# Minibinder variants against a nucleotidyltransferase family protein

The target was a nucleotidyltransferase family protein from Alphaproteobacteria.

Target sequence: MQRETAIAVIRSHEAELKELGAVSVALFGSTARGEAGPNSDVDVAVRLDERFRGFYAFGALDRIKLRLTELLKVNVDVIPEPSEPGPLKTAIDKDRQFAF

Starting binder sequence: QYSLYDRLGELWRKFKERLGSALEEVMRRHDGVEVPDSEELRRLERFIDKLSRILEENYGKSDPEAFLRLIEEEFDRFIASQ

In silico complex, binder last:
């Protein structure tokens, strides 16, 4: 999926995604770098509202993943921010392209 | 090589498969959405709150395998009590 298309779709559903708990949503990975094919998975980093702690965070992320997959019509992998230190966090920090 | 985060996500999916729409109702109530109140919903809510406290107290602080076993044991106990 093209980066600009993914961002436009996500942004057009900002109010709904915020109701699901997403304070911010950003692309990372191949879609964010403009290197994704039309059916590539879309990698998304999400900062959750503070009320989603413990297992409620996993519930919120699961709902956001399902909704984004419906909206973008490709598989979406959702990673919470702030993420654990390591190569994944470094990649997100480098590639991040905010939809909102 | 699976992170603790990935392992907990897998447990959440197992919970969802077993608990079905009841878990979604708990999430909606946590969001502040009005859902029909019931004893079953309140029991599940208390269980998720309990697991969330265990997670917060142990995440990144102890042996991940022992912690995951604790979470799975609590889930099995909850299911057996239904």
């Amino acid at each position: 999926m093209q980066r600009e298309t993914a961002i436009a779709v996500i942004r057009s559903h900002e109010a709904e995604l915020k109701e699901l708990g997403a304070v911010s949503v950003a692309l990372f990975g191949s879609t964010a770098r403009g290197e994704a094919g039309p059916n590539s998975d879309v990698d998304v980093a999400v900062r959750l509202d503070e009320r989603f702690r413990g297992f409620y965070a996993f519930g919120a992320l699961d709902r956001i993943k399902l909704r984004l997959t419906e909206l973008l019509k490709v598989n979406v992998d959702v990673i919470p921010e702030p993420s654990e230190p390591g190569p994944l966090k470094t990649a997100i920090d480098k590639d991040r392209q905010f939809a909102f | 090589q699976y992170s603790l985060y990935d392992r907990l996500g897998e447990l959440w999916r197992k919970f969802k498969e077993r608990l079905g729409s009841a878990l979604e109702e708990v999430m909606r109530r946590h969001d502040g959405v009005e859902v029909p109140d019931s004893e079953e919903l309140r029991r599940l809510e208390r269980f998720i709150d309990k697991l969330s406290r265990i997670l917060e107290e142990n995440y990144g602080k102890s042996d991940p395998e022992a912690f995951l076993r604790l979470i799975e044991e609590e889930f099995d106990r909850f299911i057996a009590s239904q």

All structures and binding outcomes came from prediction, not measurement.

## Helices 1 and 3 at target F55 and F58

Under L8E+Y59R, predicted affinity fell sharply from that of the starting design, the first incumbent. Binder L8 had packed against target F55 and F58, and loop residue Y59 had hydrogen-bonded to target E84. The variant could not be placed reliably. Burying a carboxylate between aromatic rings was a plausible cost, although the mutations were not separated.

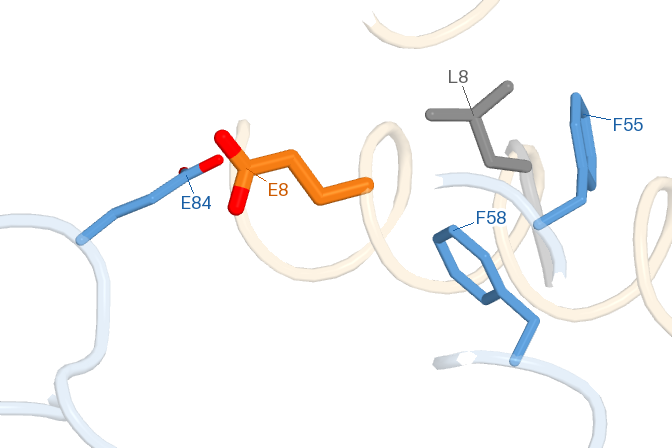
L8E overlaid on the earlier pose near target F55, F58 and E84, with the old side chain gray, the new one orange and target residues blue. In every panel, a dashed line is a polar contact in that particular model; the text follows the consensus of the predictions, so the two can differ.

Judged against the incumbent, L55I conferred improved predicted binding and was carried forward. Both side chains at this helix 3 position packed against target G54 and F55, so the branched isoleucine may simply have fitted better. Binder R13 gained a salt bridge to target D62, and I48 reached target F55 as binder L8 and I71 left it.

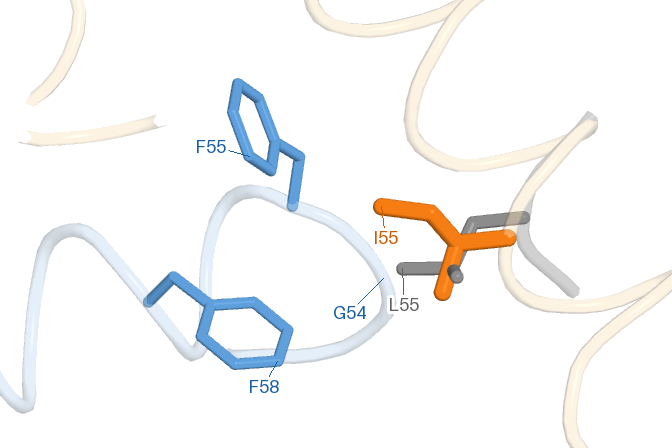
L55I with target G54, F55 and F58.

In terms of predicted binding, Y5F+E45F was a step backward. In helix 1, F5 still lay against target F58, L61 and P80, but the tyrosine's hydrogen bond to the target V78 backbone vanished. A new backbone bond from F5 to target E84 and closer packing of binder F45 on target Y56 apparently did not compensate. The R13 salt bridge was also lost.

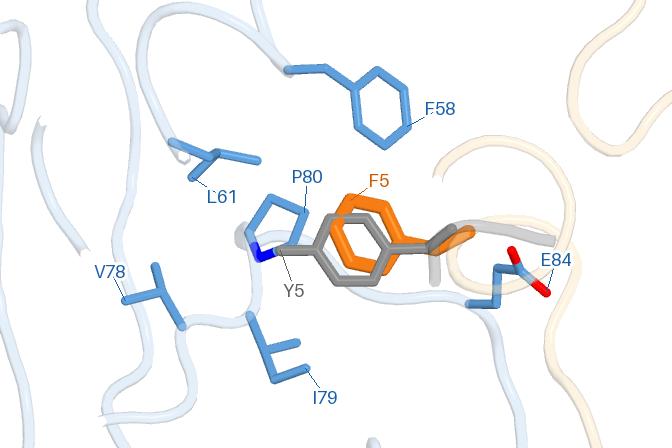
Y5F with target F58, L61, V78, P80 and E84.

## Contacts across target R51 to D62

Under G9M+H30R+F75L, predicted affinity rose, and the variant became the incumbent. Binder G9 had only grazed target F58, whereas M9 reached F58, L61 and D62. In helix 2, R30 retained the histidine's packing on target F52 and Y56 and bonded to R51 through its own backbone. Binder L75, in helix 4, added a contact with target F55. Greater nonpolar coverage probably helped, but no single mutation could be credited.

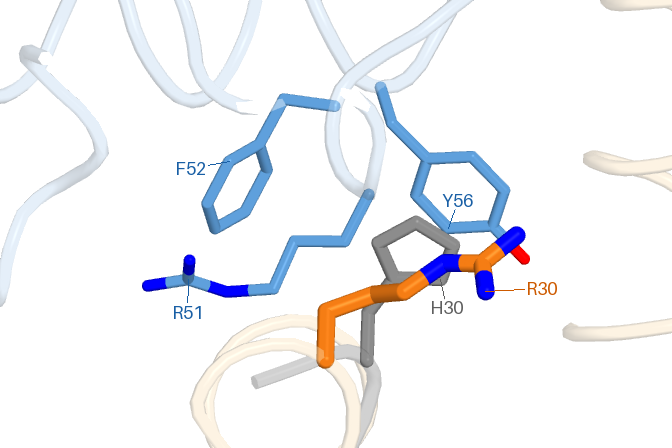
H30R with target R51, F52 and Y56.

Judged against the incumbent, Y5D+L11H+S52G conferred greatly diminished predicted binding, with no dependable pose. Binder Y5 had supplied both ring packing and a hydrogen bond, S52 had bonded to the target F55 backbone, and L11 had only brushed F55. A short, charged aspartate and a glycine within helix 3 probably preserved little of this arrangement.

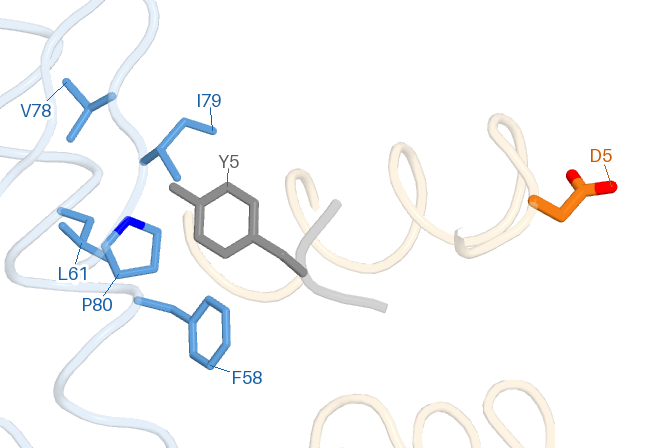
Y5D overlaid on the earlier pose with target F58, L61, V78, I79 and P80.

In terms of predicted binding, L8W+R30V was a large step backward. Binder W8 still touched target F58, and V30 kept the arginine's contacts with target R51, F52 and Y56. However, binder Y5 shifted toward target V78 and away from F58, L61 and P80. The bulky indole, about one helical turn from Y5, may have displaced it.

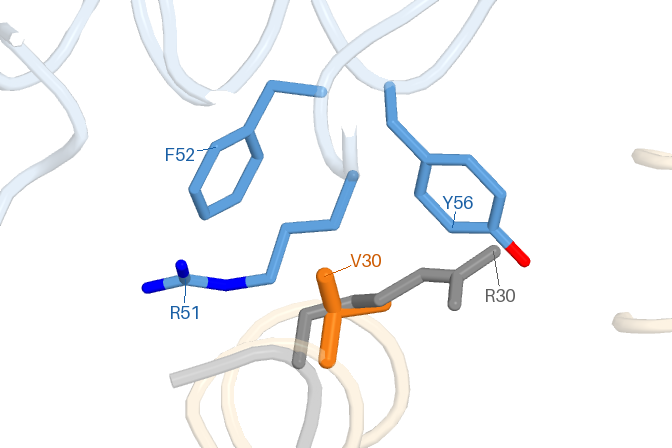
R30V with target R51, F52 and Y56.

Under I48A+E56P, predicted affinity dropped steeply. Binder A48 still met target F55 and Y56, though with less side chain to bury. P56 gave up the glutamate's salt bridge to target R53 and its contact with G54. Proline may also have distorted helix 3, since binder S52 lost its packing on target G54.

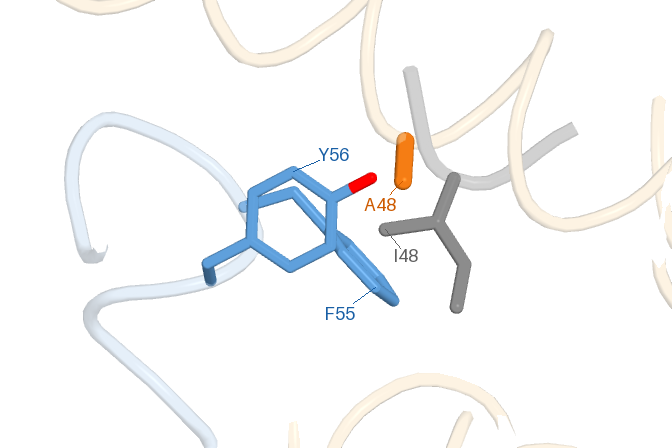
I48A with target F55 and Y56.

Judged against the incumbent, M27K+I48E+S52L conferred much weaker predicted binding and yielded no reliable complex. Binder M27 had rested on target F52 and G59, I48 on F55 and Y56, and S52 close against G54. The variant put two charges at nonpolar contacts and a larger side chain, unable to hydrogen-bond, in place of serine. Any of these could have contributed.

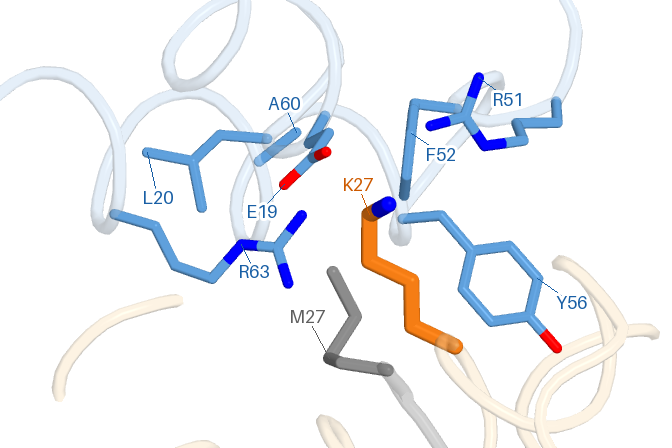
M27K overlaid on the earlier pose with target F52, Y56, A60 and R63.

In terms of predicted binding, L8S+R13L+G60E was a major setback. Binder S8 remained against target F58 but offered little nonpolar surface, and L13 could not reproduce the salt bridge to target D62. Binder G60 had lightly touched target E84, whereas E60 found no stable partner, perhaps because the like charges repelled.

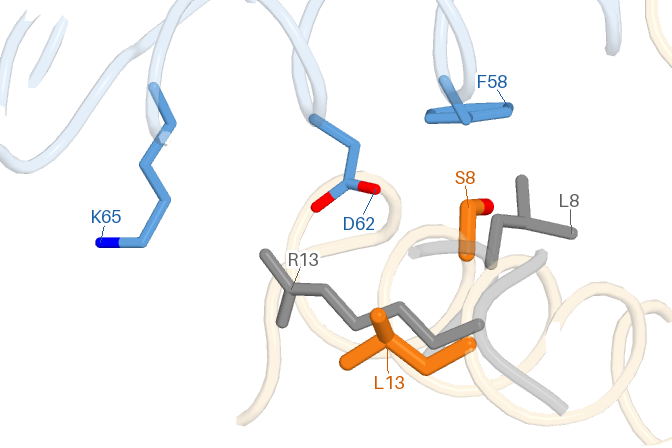
L8S+R13L with target F58, D62 and K65.

Under M9R+M27Q, predicted affinity declined markedly. Binder R9 kept only target F58 of the methionine's three partners. Q27 stayed on target G59 and hydrogen-bonded to the Y56 backbone, but left F52. The bonds from binder Y5, R13 and R30 to the target also disappeared, suggesting that the polar replacements seated both helices less well.

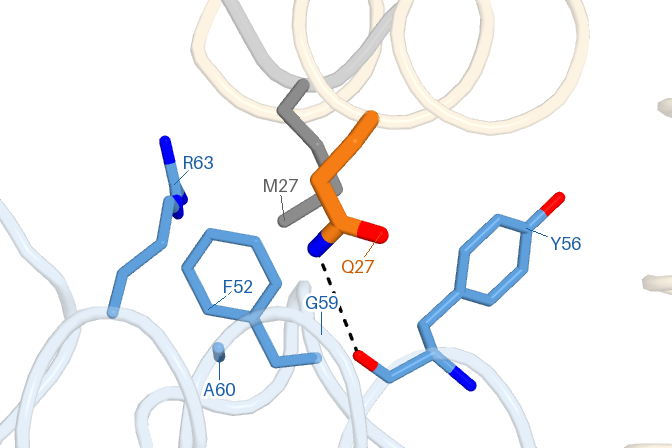
M27Q with target F52, Y56, G59, A60 and R63.

## The aromatic patch and its polar rim

Judged against the incumbent, D31L conferred essentially no change in predicted binding and was not retained. This helix 2 position exchanged a salt bridge to target R63 for packing on target L20, D49 and F52 and a backbone bond to R51. Binder E24 took over the pairing with R63, which may explain why the aspartate was dispensable.

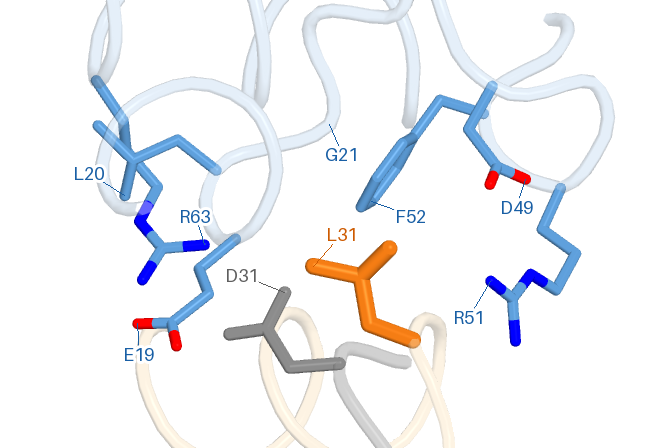
D31L with target L20, D49, R51, F52 and R63.

In terms of predicted binding, L51W was a step backward. Binder L51 had packed on target F55 from helix 3, but tryptophan made no lasting target contact. The larger ring probably did not fit the leucine's space, and a new salt bridge between binder D31 and target R51 did not offset the loss.

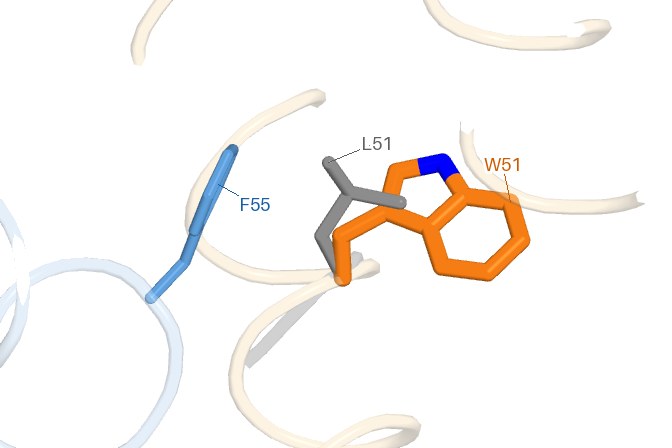
L51W with target F55.

Under L8F, predicted affinity fell sharply. Binder F8 packed on target F58 as leucine had, so the local contacts did not explain the result. Farther away, binder M27 and R30 both lost target F52. Together with the earlier variants at position 8, this suggested that the site needed leucine's size and shape as well as its hydrophobicity.

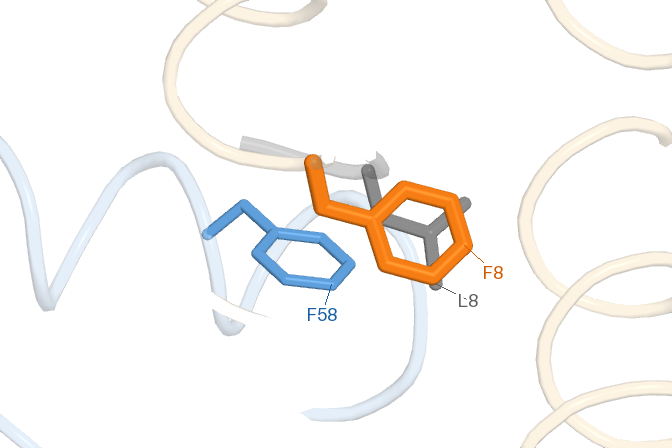
L8F with target F58.

Judged against the incumbent, S52D conferred greatly diminished predicted binding. Binder D52 kept a hydrogen bond to the target F55 backbone but no longer packed on G54. Binder D49 lost its bond to target Y56, and E56 its salt bridge to R53. This close approach to the target loop seemed to require a small, neutral hydrogen-bonding group.

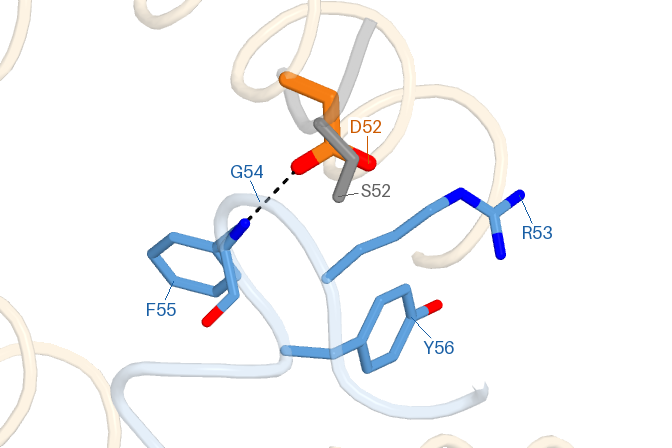
S52D with target R53, G54, F55 and Y56.

In terms of predicted binding, L51W+E56Y was a large step backward, and its placement on the target was uncertain. The mutations replaced the leucine facing target F55 and the glutamate paired with target R53. Because L51W alone had cost less, losing the charge or adding bulk at binder position 56 probably deepened the loss.

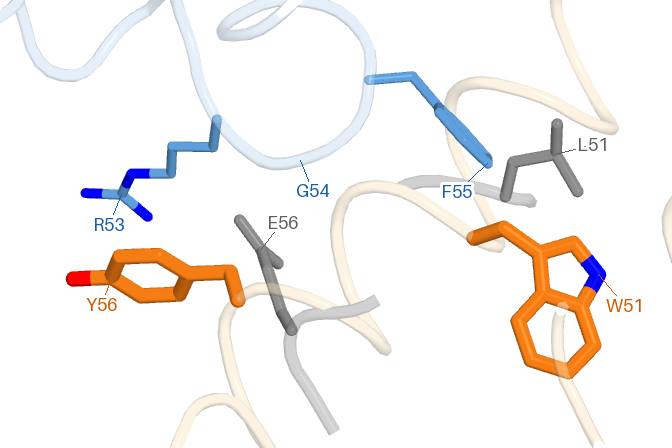
L51W+E56Y overlaid on the earlier pose with target R53, G54 and F55.

Under Y5M+L11K, predicted affinity decreased. Binder M5 retained target F58 and P80 but lost L61 and the hydrogen bond to the V78 backbone. Binder K11, like the leucine, scarcely reached target F55. Position 5 was therefore the likelier cause, consistent with the other variants that lacked this tyrosine.

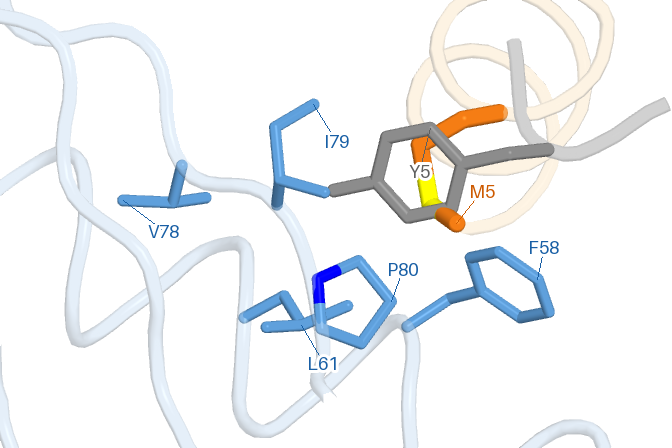
Y5M with target F58, L61, V78, I79 and P80.

Judged against the incumbent, L4T+D31G conferred improved predicted binding, and both mutations were kept. Binder position 4 had no persistent target contact before or after. G31 bonded through its backbone to target R51, binder E24 replaced D31 as the partner of target R63, and M27 spread onto A60 and R63. Glycine may have let helix 2 settle closer. However, D31L had produced similar changes without a gain, and a contribution from L4T could not be excluded.

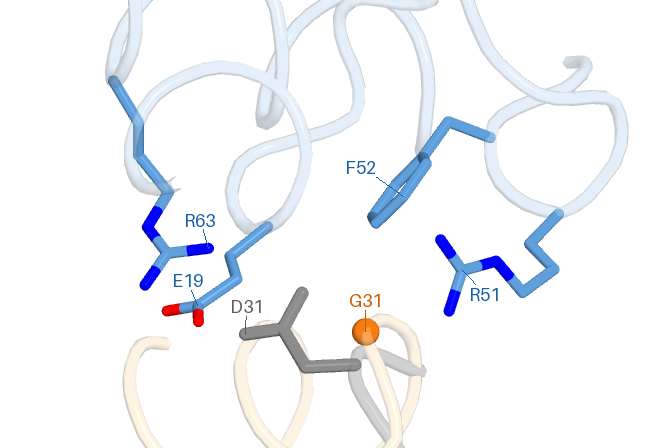
D31G with target E19, R51, F52 and R63.

## Preferences of the target surface

The best design overall carried L4T+G9M+H30R+D31G+L55I+F75L. It had a confidently modelled interface and was predicted to bind far better than the starting design.

Final binder sequence: QYSTYDRLMELWRKFKERLGSALEEVMRRRGGVEVPDSEELRRLERFIDKLSRIIEENYGKSDPEAFLRLIEEELDRFIASQ

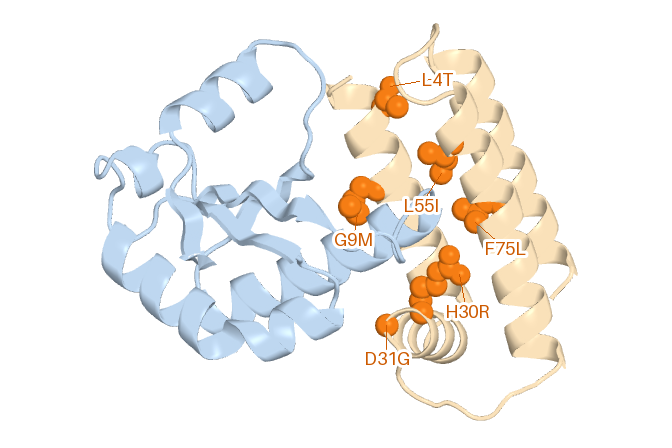
The final complex, with the target pale blue, the binder pale orange and side chains that differ from the start shown as orange spheres.

The predictions favored closely fitted nonpolar side chains over target F52, F55, Y56 and F58. Binder L8, M9 and W12 covered F58, while W12, F15, I48, L51 and I55 surrounded F55. Binder M27 and R30 lay against target F52, and R30 and I48 against Y56. At binder position 5, tyrosine was preferred, probably because it combined packing with a hydrogen bond to the target V78 backbone.

At the rim, the favored design paired basic binder residues R13 and K16 with target D62, and acidic E24 and E56 with target R63 and R53, respectively. Binder D49 hydrogen-bonded to target Y56, and a small, neutral serine at binder position 52 bonded to the target F55 backbone. Binder position 31 did not need a charge and accepted leucine or glycine.

The clearest substitutions to avoid, each predicted to weaken binding on its own, were aromatic rings in place of binder L8 or L51 and aspartate in place of S52. Evidence from combined mutations also argued against polar or charged groups at binder positions 8, 9, 27 and 48, replacing Y5, and giving up the salt bridges of R13 or E56.